Designing an antibody Fv against NAD kinase

A lysine on a loop of NAD kinase from Syntrophomonas wolfei subsp. wolfei is met by both chains of the antibody Fv studied here. Every structure and outcome below is a computational prediction, not a measurement.

Target sequence: MKIILVNNRFKENTEKKAQEIAGQLSALNVEVIIDNGLDEPYAGTVDFIMVLGGDGTMLRAARRYGQRAIPVLGVNMGTVGFLSNIEINELAEYLPLILREEYSLEARMMLEVAVFQQQSLLTRVFCLNELLLRSNSPRMLSFALEISGQKLEPYRGDGLIVSTTTGSTAYSLSAGGPIADPQLDAFIVTPVASHIINKRPLVVSPEREISLHLLEEREAIIGIDGQIKMDFGAENRVLIKRAPHPLLMVNLKAKPFFTSIDRSLQRQ

Starting design: VH: QVQLVESGGGVVQPGRSLRLSCTASGFTFSSYGVHWVRQAPGKGLEWVAAISYEGSNKYYAESVKGRFTISRDNSKNILFLQMDSLRLEDTAVYYCAKDRIYWSKSFYGMDVWGQGTLVTFSS VL: DIQMTQSPSSVSASVGDRVTITCRASQGIKSWLAWYQQKPGKAPKLLIYAASSLQSGVPSRFSGSGSGSDFTLTISSLQPEDFATYYCQQDNYRPLTFGGGTKVEHK

Predicted structure:
């Protein structure tokens, strides 16, 4: 059995704990690859991914490995989040079940985001939470949103979020979007800090194609999962689709979504 | 340089057929929707037809629906207008025009135009 | 089909004048309106798209305004090269439709 162990090198106790866990797994004849974010993603065949940390570390793991159809377990190391299943102090209890593959999987929709400059593909990324388009200056953006080739009234304001249902509790929520059950597949389209009269969040079929472009020359930014940032201008266009493969999240311990919402909202 | 050049206009008899061509250069033709627009002598502009960048969506003015067929060959950078059952009211200069936004299933304005090709009728 | 009504059909004006042209859609077209300029014997030229967005290379004396059904093209100070015919066009609905045109002529 081969496992990737994902951690965040900038959190002191996660790196040390990752080495401890790697040692424990090696003692059980499990081959361990540590991914601390410094190197390219491991390209070889693996059976399981274990993420040590909070939602941010899970987002990076999803972007790196989510299209590979590998089970991914979130292990919480302190801060309550939406994407962990078990706590670090419970790992020893659940480790036998992991090794025997006695767990269920929950599919979480991901976005496929393609960013173009004129006709050239600049980048294609897959993300778990959201794409953000926002102004990078004091001036408002004026931009067009298409859904399956149908253009809506032009948007004016600070920006727009296109999120998954998993991302509905992230930036989309702060911008006024609805909380969605992450077991639903949908896009949630939420205007950002808008003085736009009558613009409401939209819930959109995952079968739709979404595109964005600026109607006027302005300095803007595309953000991905709050962790990747790129400049966006009048020569750019974004195309958003449902990713070909969902993130396969491991369930070892029952964790009701609505209980997790309550705890996470109390942190705010 | 972004350019569109129409050809295939001429003098025809009513009821006959004619095929117009528009050759594109200086841009990635297959990334943009394209239009036919006509203008009768001394009259205003009339939109005739449009086709999406990949060629799957085709749209027509009611005055030409069922008689005209728009198509494109993205490998050769050519737009076509097949005009069947021609009528005297089809007398016009025919322009092709590029839509301004790439990879869109909608239209956002015609930013580059050809110089047109004239279609007229013999008596 | 969306009917686009331009007024006036012609305007006599002098260099330096402020010229205003209106365009009315038969039903709401949001802000999806374009303005074109055409000089005799030449192809049309895009001036304004999305009601108020200035096409690259178009002088800032041209401006567009309006939304819904009522739209305006303004030339703040007419120049000799601005004597031409102006067309509005909606691109919210298919088929796309032009207005009847407004000819701006030298007084």
């Amino acid at each position: 059995m081969k496992i990737i162990l994902v951690n965040n090198r900038f959190k002191e106790n996660t790196e040390k704990k990752a080495q401890e866990i790697a040692g424990q797994l090696s003692a059980l004849n499990v081959e361990v690859i540590i991914d601390n974010g410094l190197d390219e993603p491991y390209a070889g065949t693996v059976d399981f991914i274990m993420v040590l940390g909070g939602d941010g570390t899970m987002l990076r793991a999803a972007r790196r490995y989510g299209q590979r159809a590998i089970p991914v377990l979130g292990v919480n190391m302190g801060t309550v989040g939406f994407l962990s299943n078990i706590e670090i102090n419970e790992l020893a209890e659940y480790l036998p079940l992991i090794l025997r593959e006695e767990y269920s999987l929950e599919a979480r929709m991901m976005l496929e985001v393609a960013v173009f400059q004129q006709q050239s593909l600049l980048t294609r990324v897959f993300c778990l939470n959201e794409l953000l388009l926002r102004s990078n200056s004091p001036r408002m953006l004026s931009f067009a949103l298409e859904i399956s080739g149908q253009k809506l009234e032009p948007y004016r304001g600070d920006g727009l979020i296109v999120s998954t249902t998993t991302g509905s509790t992230a930036y989309s929520l702060s911008a006024g979007g609805p909380i969605a059950d992450p077991q639903l597949d949908a896009f949630i389209v939420t205007p950002v800090a808008s003085h736009i009269i009558n613009k409401r969040p939209l819930v959109v079929s995952p079968e739709r194609e979404i595109s964005l472009h600026l109607l006027e020359e302005r300095e803007a930014i595309i953000g991905i999962d709050g962790q990747i940032k790129m400049d966006f201008g009048a020569e750019n266009r974004v195309l958003i689709k449902r990713a070909p493969h969902p993130l396969l999240m491991v369930n070892l311990k029952a964790k009701p979504f609505f209980t997790s919402i309550d705890r996470s909202l109390q942190r705010q | 340089q972004v350019q569109l050049v129409e050809s295939g206009g001429g003098v025809v008899q009513p009821g006959r057929s004619l095929r117009l061509s528009c050759t594109a250069s200086g841009f990635t033709f297959s990334s943009y929707g394209v239009h036919w627009v006509r203008q009768a002598p001394g009259k205003g502009l009339e939109w005739v037809a449009a086709i999406s960048y990949e060629g799957s969506n085709k749209y027509y003015a009611e005055s030409v629906k069922g008689r005209f067929t728009i198509s494109r060959d993205n490998s050769k950078n050519i737009l076509f207008l097949q005009m069947d059952s021609l009528r005297l009211e089809d007398t016009a200069v025919y322009y092709c025009a590029k839509d301004r936004i790439y990879w869109s299933k909608s239209f956002y304005g015609m930013d580059v135009w050809g110089q047109g090709t004239l279609v007229t009728f013999s008596s | 089909d969306i009917q686009m009504t331009q007024s006036p059909s012609s305007v006599s004006a002098s260099v330096g004048d402020r010229v205003t042209i209106t365009c009315r859609a038969s039903q709401g077209i949001k802000s999806w309106l374009a303005w074109y300029q055409q000089k005799p014997g030449k192809a049309p030229k895009l001036l304004i798209y999305a009601a108020s967005s200035l096409q690259s290379g178009v002088p800032s004396r041209f401006s567009g305004s309006g939304s819904g059904s009522d739209f305006t093209l303004t030339i703040s100070s007419l120049q000799p090269e601005d004597f031409a015919t102006y067309y509005c066009q909606q691109d919210n609905y298919r088929p796309l439709t032009f207005g009847g045109g407004t000819k701006v002529e030298h007084k």

HC and LC mark the binder's heavy and light chains, and numbering runs sequentially along each chain. The lysine, target K151, forms a salt bridge with LC D91 and lies against LC W32 and HC Y108. CDR-H3 also hydrogen-bonds to target E146 and sets aromatic rings against target F116 and Q119. The starting design is the first running best.

What happens in round 1, with HC W103->Y/S106->E in CDR-H3?

Result: The predicted effect is neutral, so the starting design stays. The tyrosine keeps target Q119 and a backbone hydrogen bond to target R237, but loses target F116. The glutamate reaches target Q150 and K151, where serine only grazed the surface. Gain and loss may cancel.

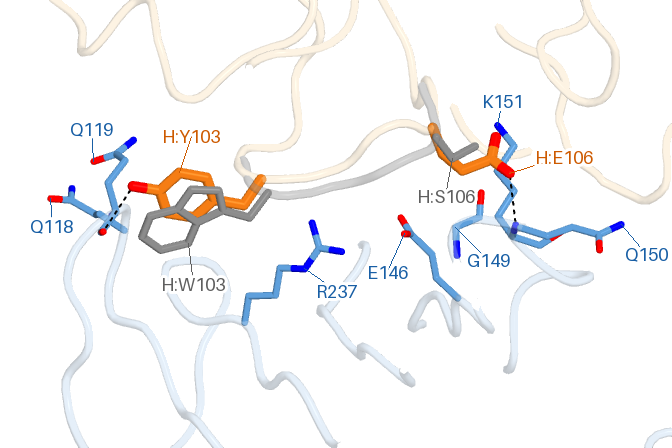
HC W103->Y/S106->E near target Q119, K151 and R237, with old side chains gray, new ones orange and target residues blue. The close-ups each come from a single predicted structure, whose polar contacts are dashed; the description keeps to bonds found in a majority of the models.

How does HC W103->F fare alone in round 2?

Result: It is far superior by the score and becomes the running best. Phenylalanine still rests on target F116 and Q119, though the backbone bond to target R237 goes. Its neighbors gain contacts: HC I101 with target R237, HC Y102 with target Q119, and the HC K105 backbone with target E146. The smaller ring may let the whole loop settle better.

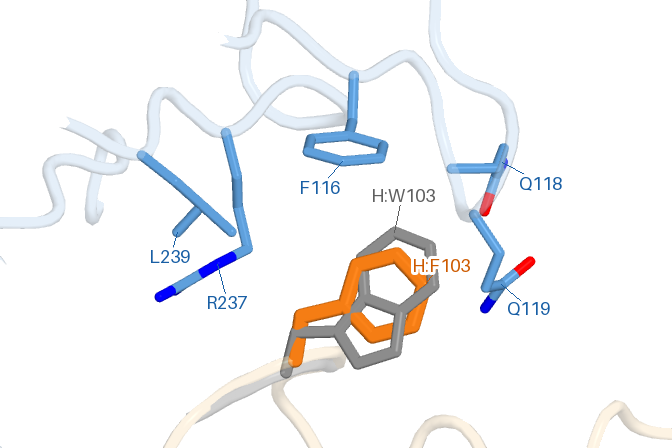
HC W103->F beside target F116, Q119 and R237.

What does round 3 bring, with HC G33->W/F103->Y?

Result: The design is far less likely to bind, by the model, and is dropped. The tyrosine hydrogen-bonds to target Q119 but leaves target F116. The tryptophan, in CDR-H1, finds no lasting contact, and adjacent HC Y32 loses target Q119. Bulk in place of glycine may disturb the loops, although neither mutation is isolated.

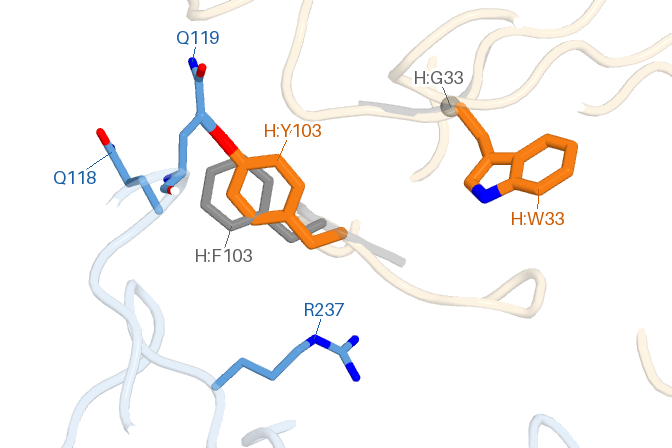
HC G33->W/F103->Y with target Q118, Q119 and R237, the old binder overlaid on the new pose.

And if round 4 combines HC E54->S/F103->Y?

Result: The predicted effect is probably negative, and the running best stands. HC position 54, in CDR-H2, stays clear of the target. The tyrosine keeps phenylalanine's packing and adds hydrogen bonds to target Q119 and R237, but other contacts fade, including the bond from LC R94 to the target G149 backbone. Those losses may outweigh the additions.

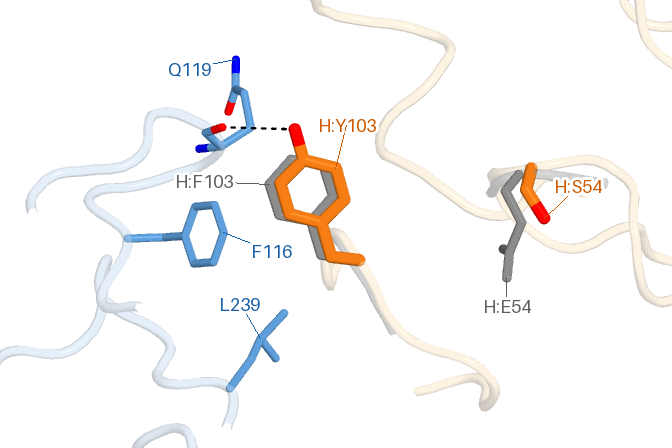
HC E54->S/F103->Y with target F116, Q119 and L239.

What of HC F103->Y/S104->D in round 5?

Result: The pair is predicted to be very harmful and is discarded. The tyrosine behaves as in round 4. HC S104 had hydrogen-bonded to target E146, and aspartate now puts a negative charge beside that glutamate. Repulsion plausibly costs more than its new salt bridge to target R237 returns.

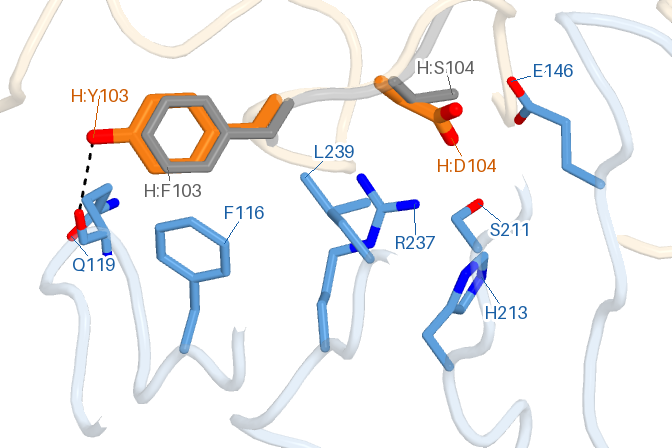
HC F103->Y/S104->D near target F116, E146 and R237.

How does round 6 go, with HC F103->Y/S106->A and LC S53->H/Q89->L?

Result: The predicted effect is slightly positive, and all four mutations enter the running best. In CDR-L2, histidine trades serine's bond to the target L215 backbone for one to target S142, and lies against target L215 and E216. The tyrosine keeps the ring contacts and bonds to the target Q119 backbone. The alanine still touches target E146 and K151, while LC position 89, in CDR-L3, stays off the target. Histidine's broader contact may help, but no single mutation can take the credit.

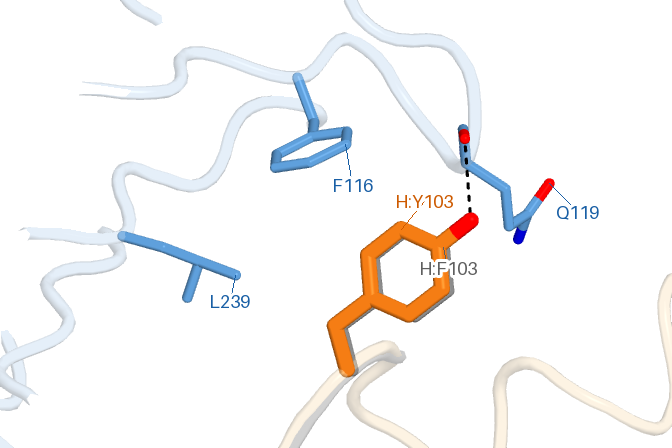
HC F103->Y beside target F116, Q119 and L239.

What follows in round 7 from LC I29->V/L89->Q?

Result: They are predicted to be harmless but bring no gain, and neither is kept. The CDR-L1 residue shrinks and the original glutamine returns, with no stable target contact at either position before or after.

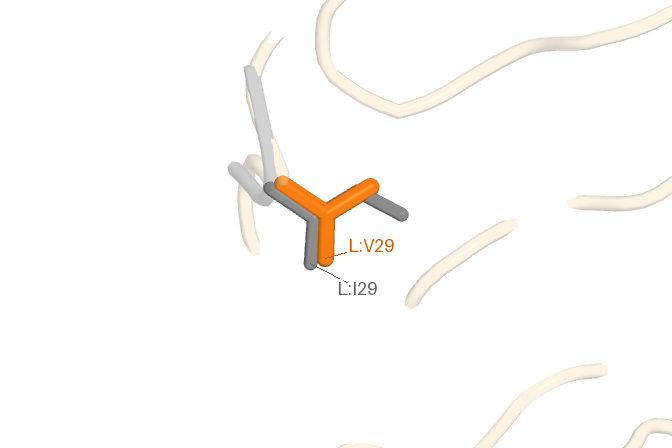
LC I29->V, with no target residue near enough to draw.

Where do HC Y53->S and LC L89->Q lead in round 8?

Result: This design is slightly inferior by the score and is set aside. Neither the CDR-H2 tyrosine nor its replacement engages the target, nor does LC position 89, so the contacts do not explain the decline.

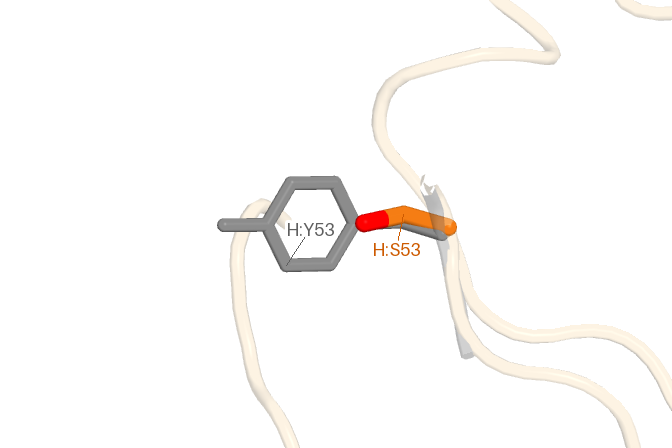
HC Y53->S, with no target residue in drawing range.

What do HC S104->P and LC L89->Q do in round 9?

Result: By the model, binding is probably less likely, so the running best holds. Proline has no hydroxyl to bond with target E146 and merely brushes it, while LC K30 loses a bond to the target K151 backbone. Together with round 5, this suggests that serine suits the spot as a small hydrogen-bond donor.

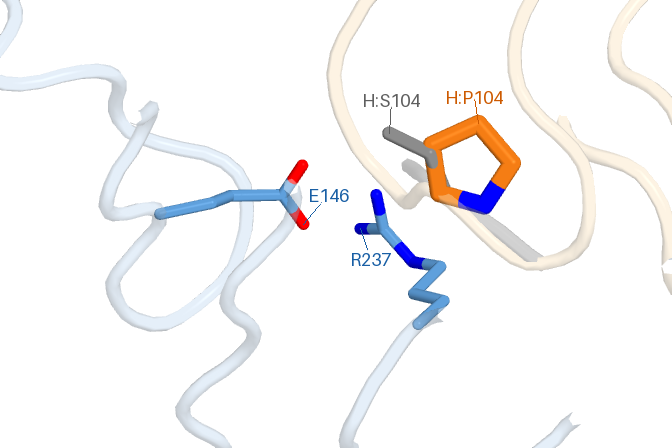
HC S104->P near target E146 and R237.

How about LC A51->T/L89->Q in round 10?

Result: The design is about level by the score and is not adopted. LC position 51, in CDR-L2, has no steady hold on the target with either side chain. HC T28 slips off target Q119 at no evident cost.

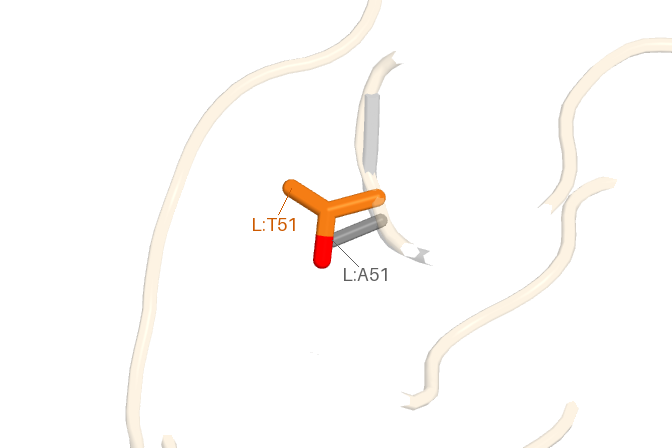
LC A51->T, with no target residue close enough to show.

What comes of HC Y32->F and LC Y93->N in round 11?

Result: The pair is predicted to be slightly helpful and joins the running best. In CDR-H1, phenylalanine gives up tyrosine's hydrogen bond to target Q119 but still leans on it, so the hydroxyl appears dispensable. LC position 93, in CDR-L3, makes no lasting contact either way. The contacts leave the gain unexplained.

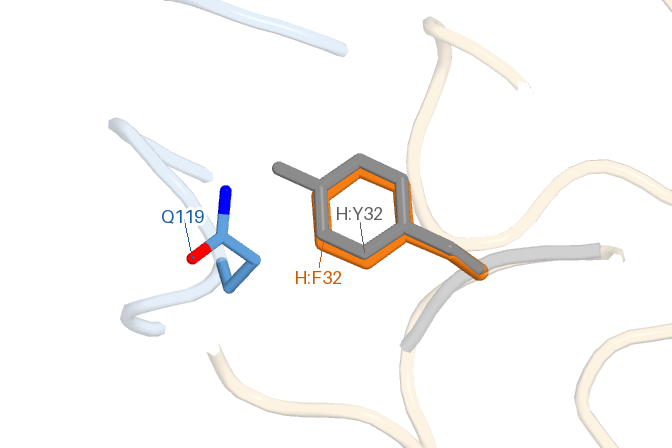
HC Y32->F beside target Q119.

How do HC S52->T/K105->H and LC H53->F perform in round 12?

Result: Binding is about as likely as before, by the model, and nothing carries forward. LC F53 covers target S142, L215 and E216 without histidine's hydrogen bond. HC H105 keeps the backbone bond to target E146 but lacks lysine's salt bridge to target E209. HC position 52 remains out of contact. The lost polar links may be minor, or offset by a new bond from the HC A106 backbone to target E146.

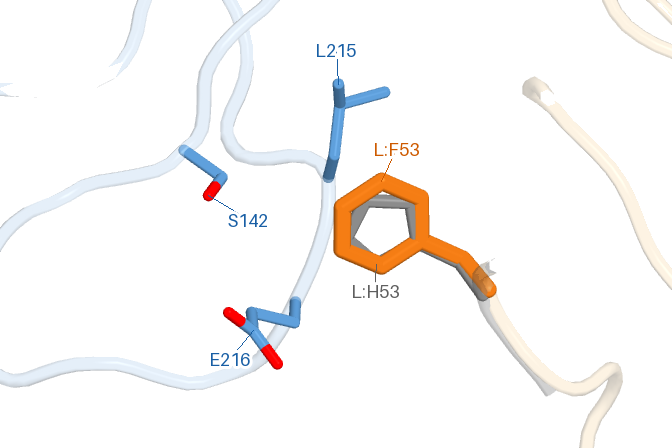
LC H53->F near target S142, L215 and E216.

And HC G33->N/K58->T with LC H53->F, in round 13?

Result: The predicted effect is negligible, leaving the running best unchanged. Neither HC position holds the target before or after, and LC F53 sits as in round 12. HC K105 loses its salt bridge to target E209, another hint that this link matters little.

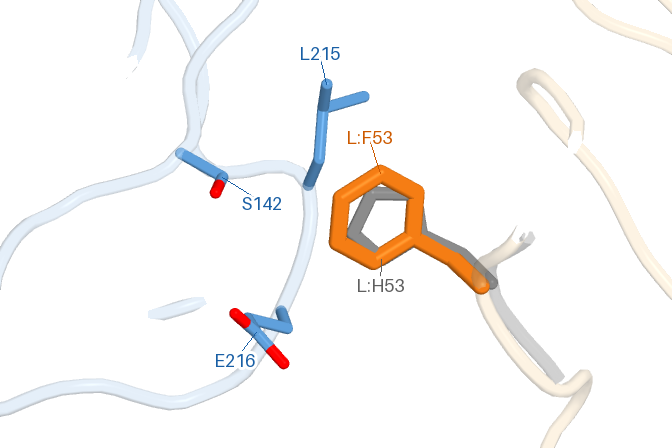
LC H53->F with target S142, L215 and E216 alongside.

What does round 14 yield, with HC I101->Q/S104->K/F107->D in CDR-H3?

Result: The predicted effect is strongly negative, and the mutations are rejected. Previously, HC I101 rested on target H213 and R237, HC S104 bonded to target E146, and the HC F107 backbone bonded to target K151. The mutant cannot be placed reliably, so its contacts are unknown. Replacing two hydrophobic residues and adding charges may upset the loop's shape.

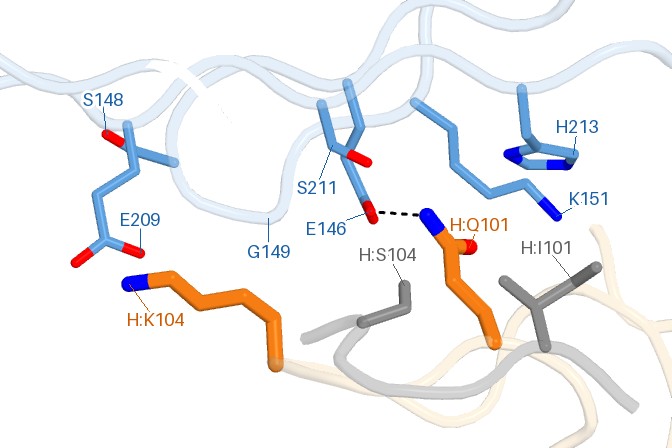
HC I101->Q/S104->K with target E146, K151 and H213.

The overall best is the round 11 design, far superior to the start by the score and with a confidently predicted interface. It carries HC Y32->F/W103->Y/S106->A and LC S53->H/Q89->L/Y93->N.

Final design: VH: QVQLVESGGGVVQPGRSLRLSCTASGFTFSSFGVHWVRQAPGKGLEWVAAISYEGSNKYYAESVKGRFTISRDNSKNILFLQMDSLRLEDTAVYYCAKDRIYYSKAFYGMDVWGQGTLVTFSS VL: DIQMTQSPSSVSASVGDRVTITCRASQGIKSWLAWYQQKPGKAPKLLIYAASHLQSGVPSRFSGSGSGSDFTLTISSLQPEDFATYYCLQDNNRPLTFGGGTKVEHK

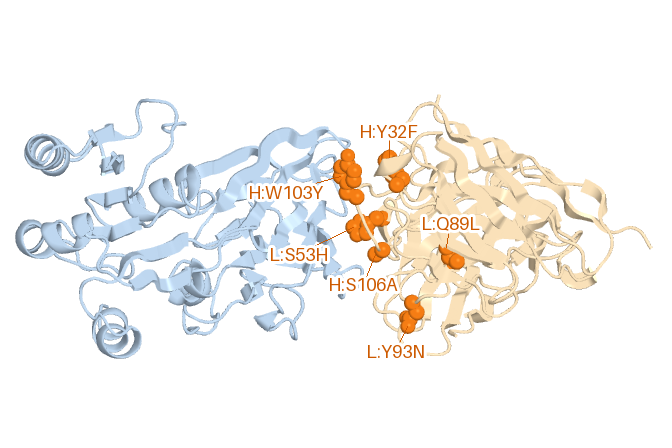
The whole final complex, with the target pale blue, the binder pale orange and side chains that differ from the start as orange spheres.

Against this target, the predictions favor an interface led by CDR-H3, with aromatic rings at HC 102 and 103 over target F116 and Q119. At HC 103, phenylalanine far outperforms tryptophan, while tyrosine's showing varies with the accompanying mutations. They also favor serine at HC 104 facing target E146, a ring at HC 32 against target Q119, and histidine or phenylalanine at LC 53 over target L215.

The favored designs keep hydrophobic HC I101 on target H213, and aromatic HC Y108 and LC W32 with acidic LC D91 around target K151, though those last three are never varied. The predictions disfavor combinations that put aspartate, lysine or probably proline at HC 104, tryptophan at HC 33, or polar residues at HC 101 and 107.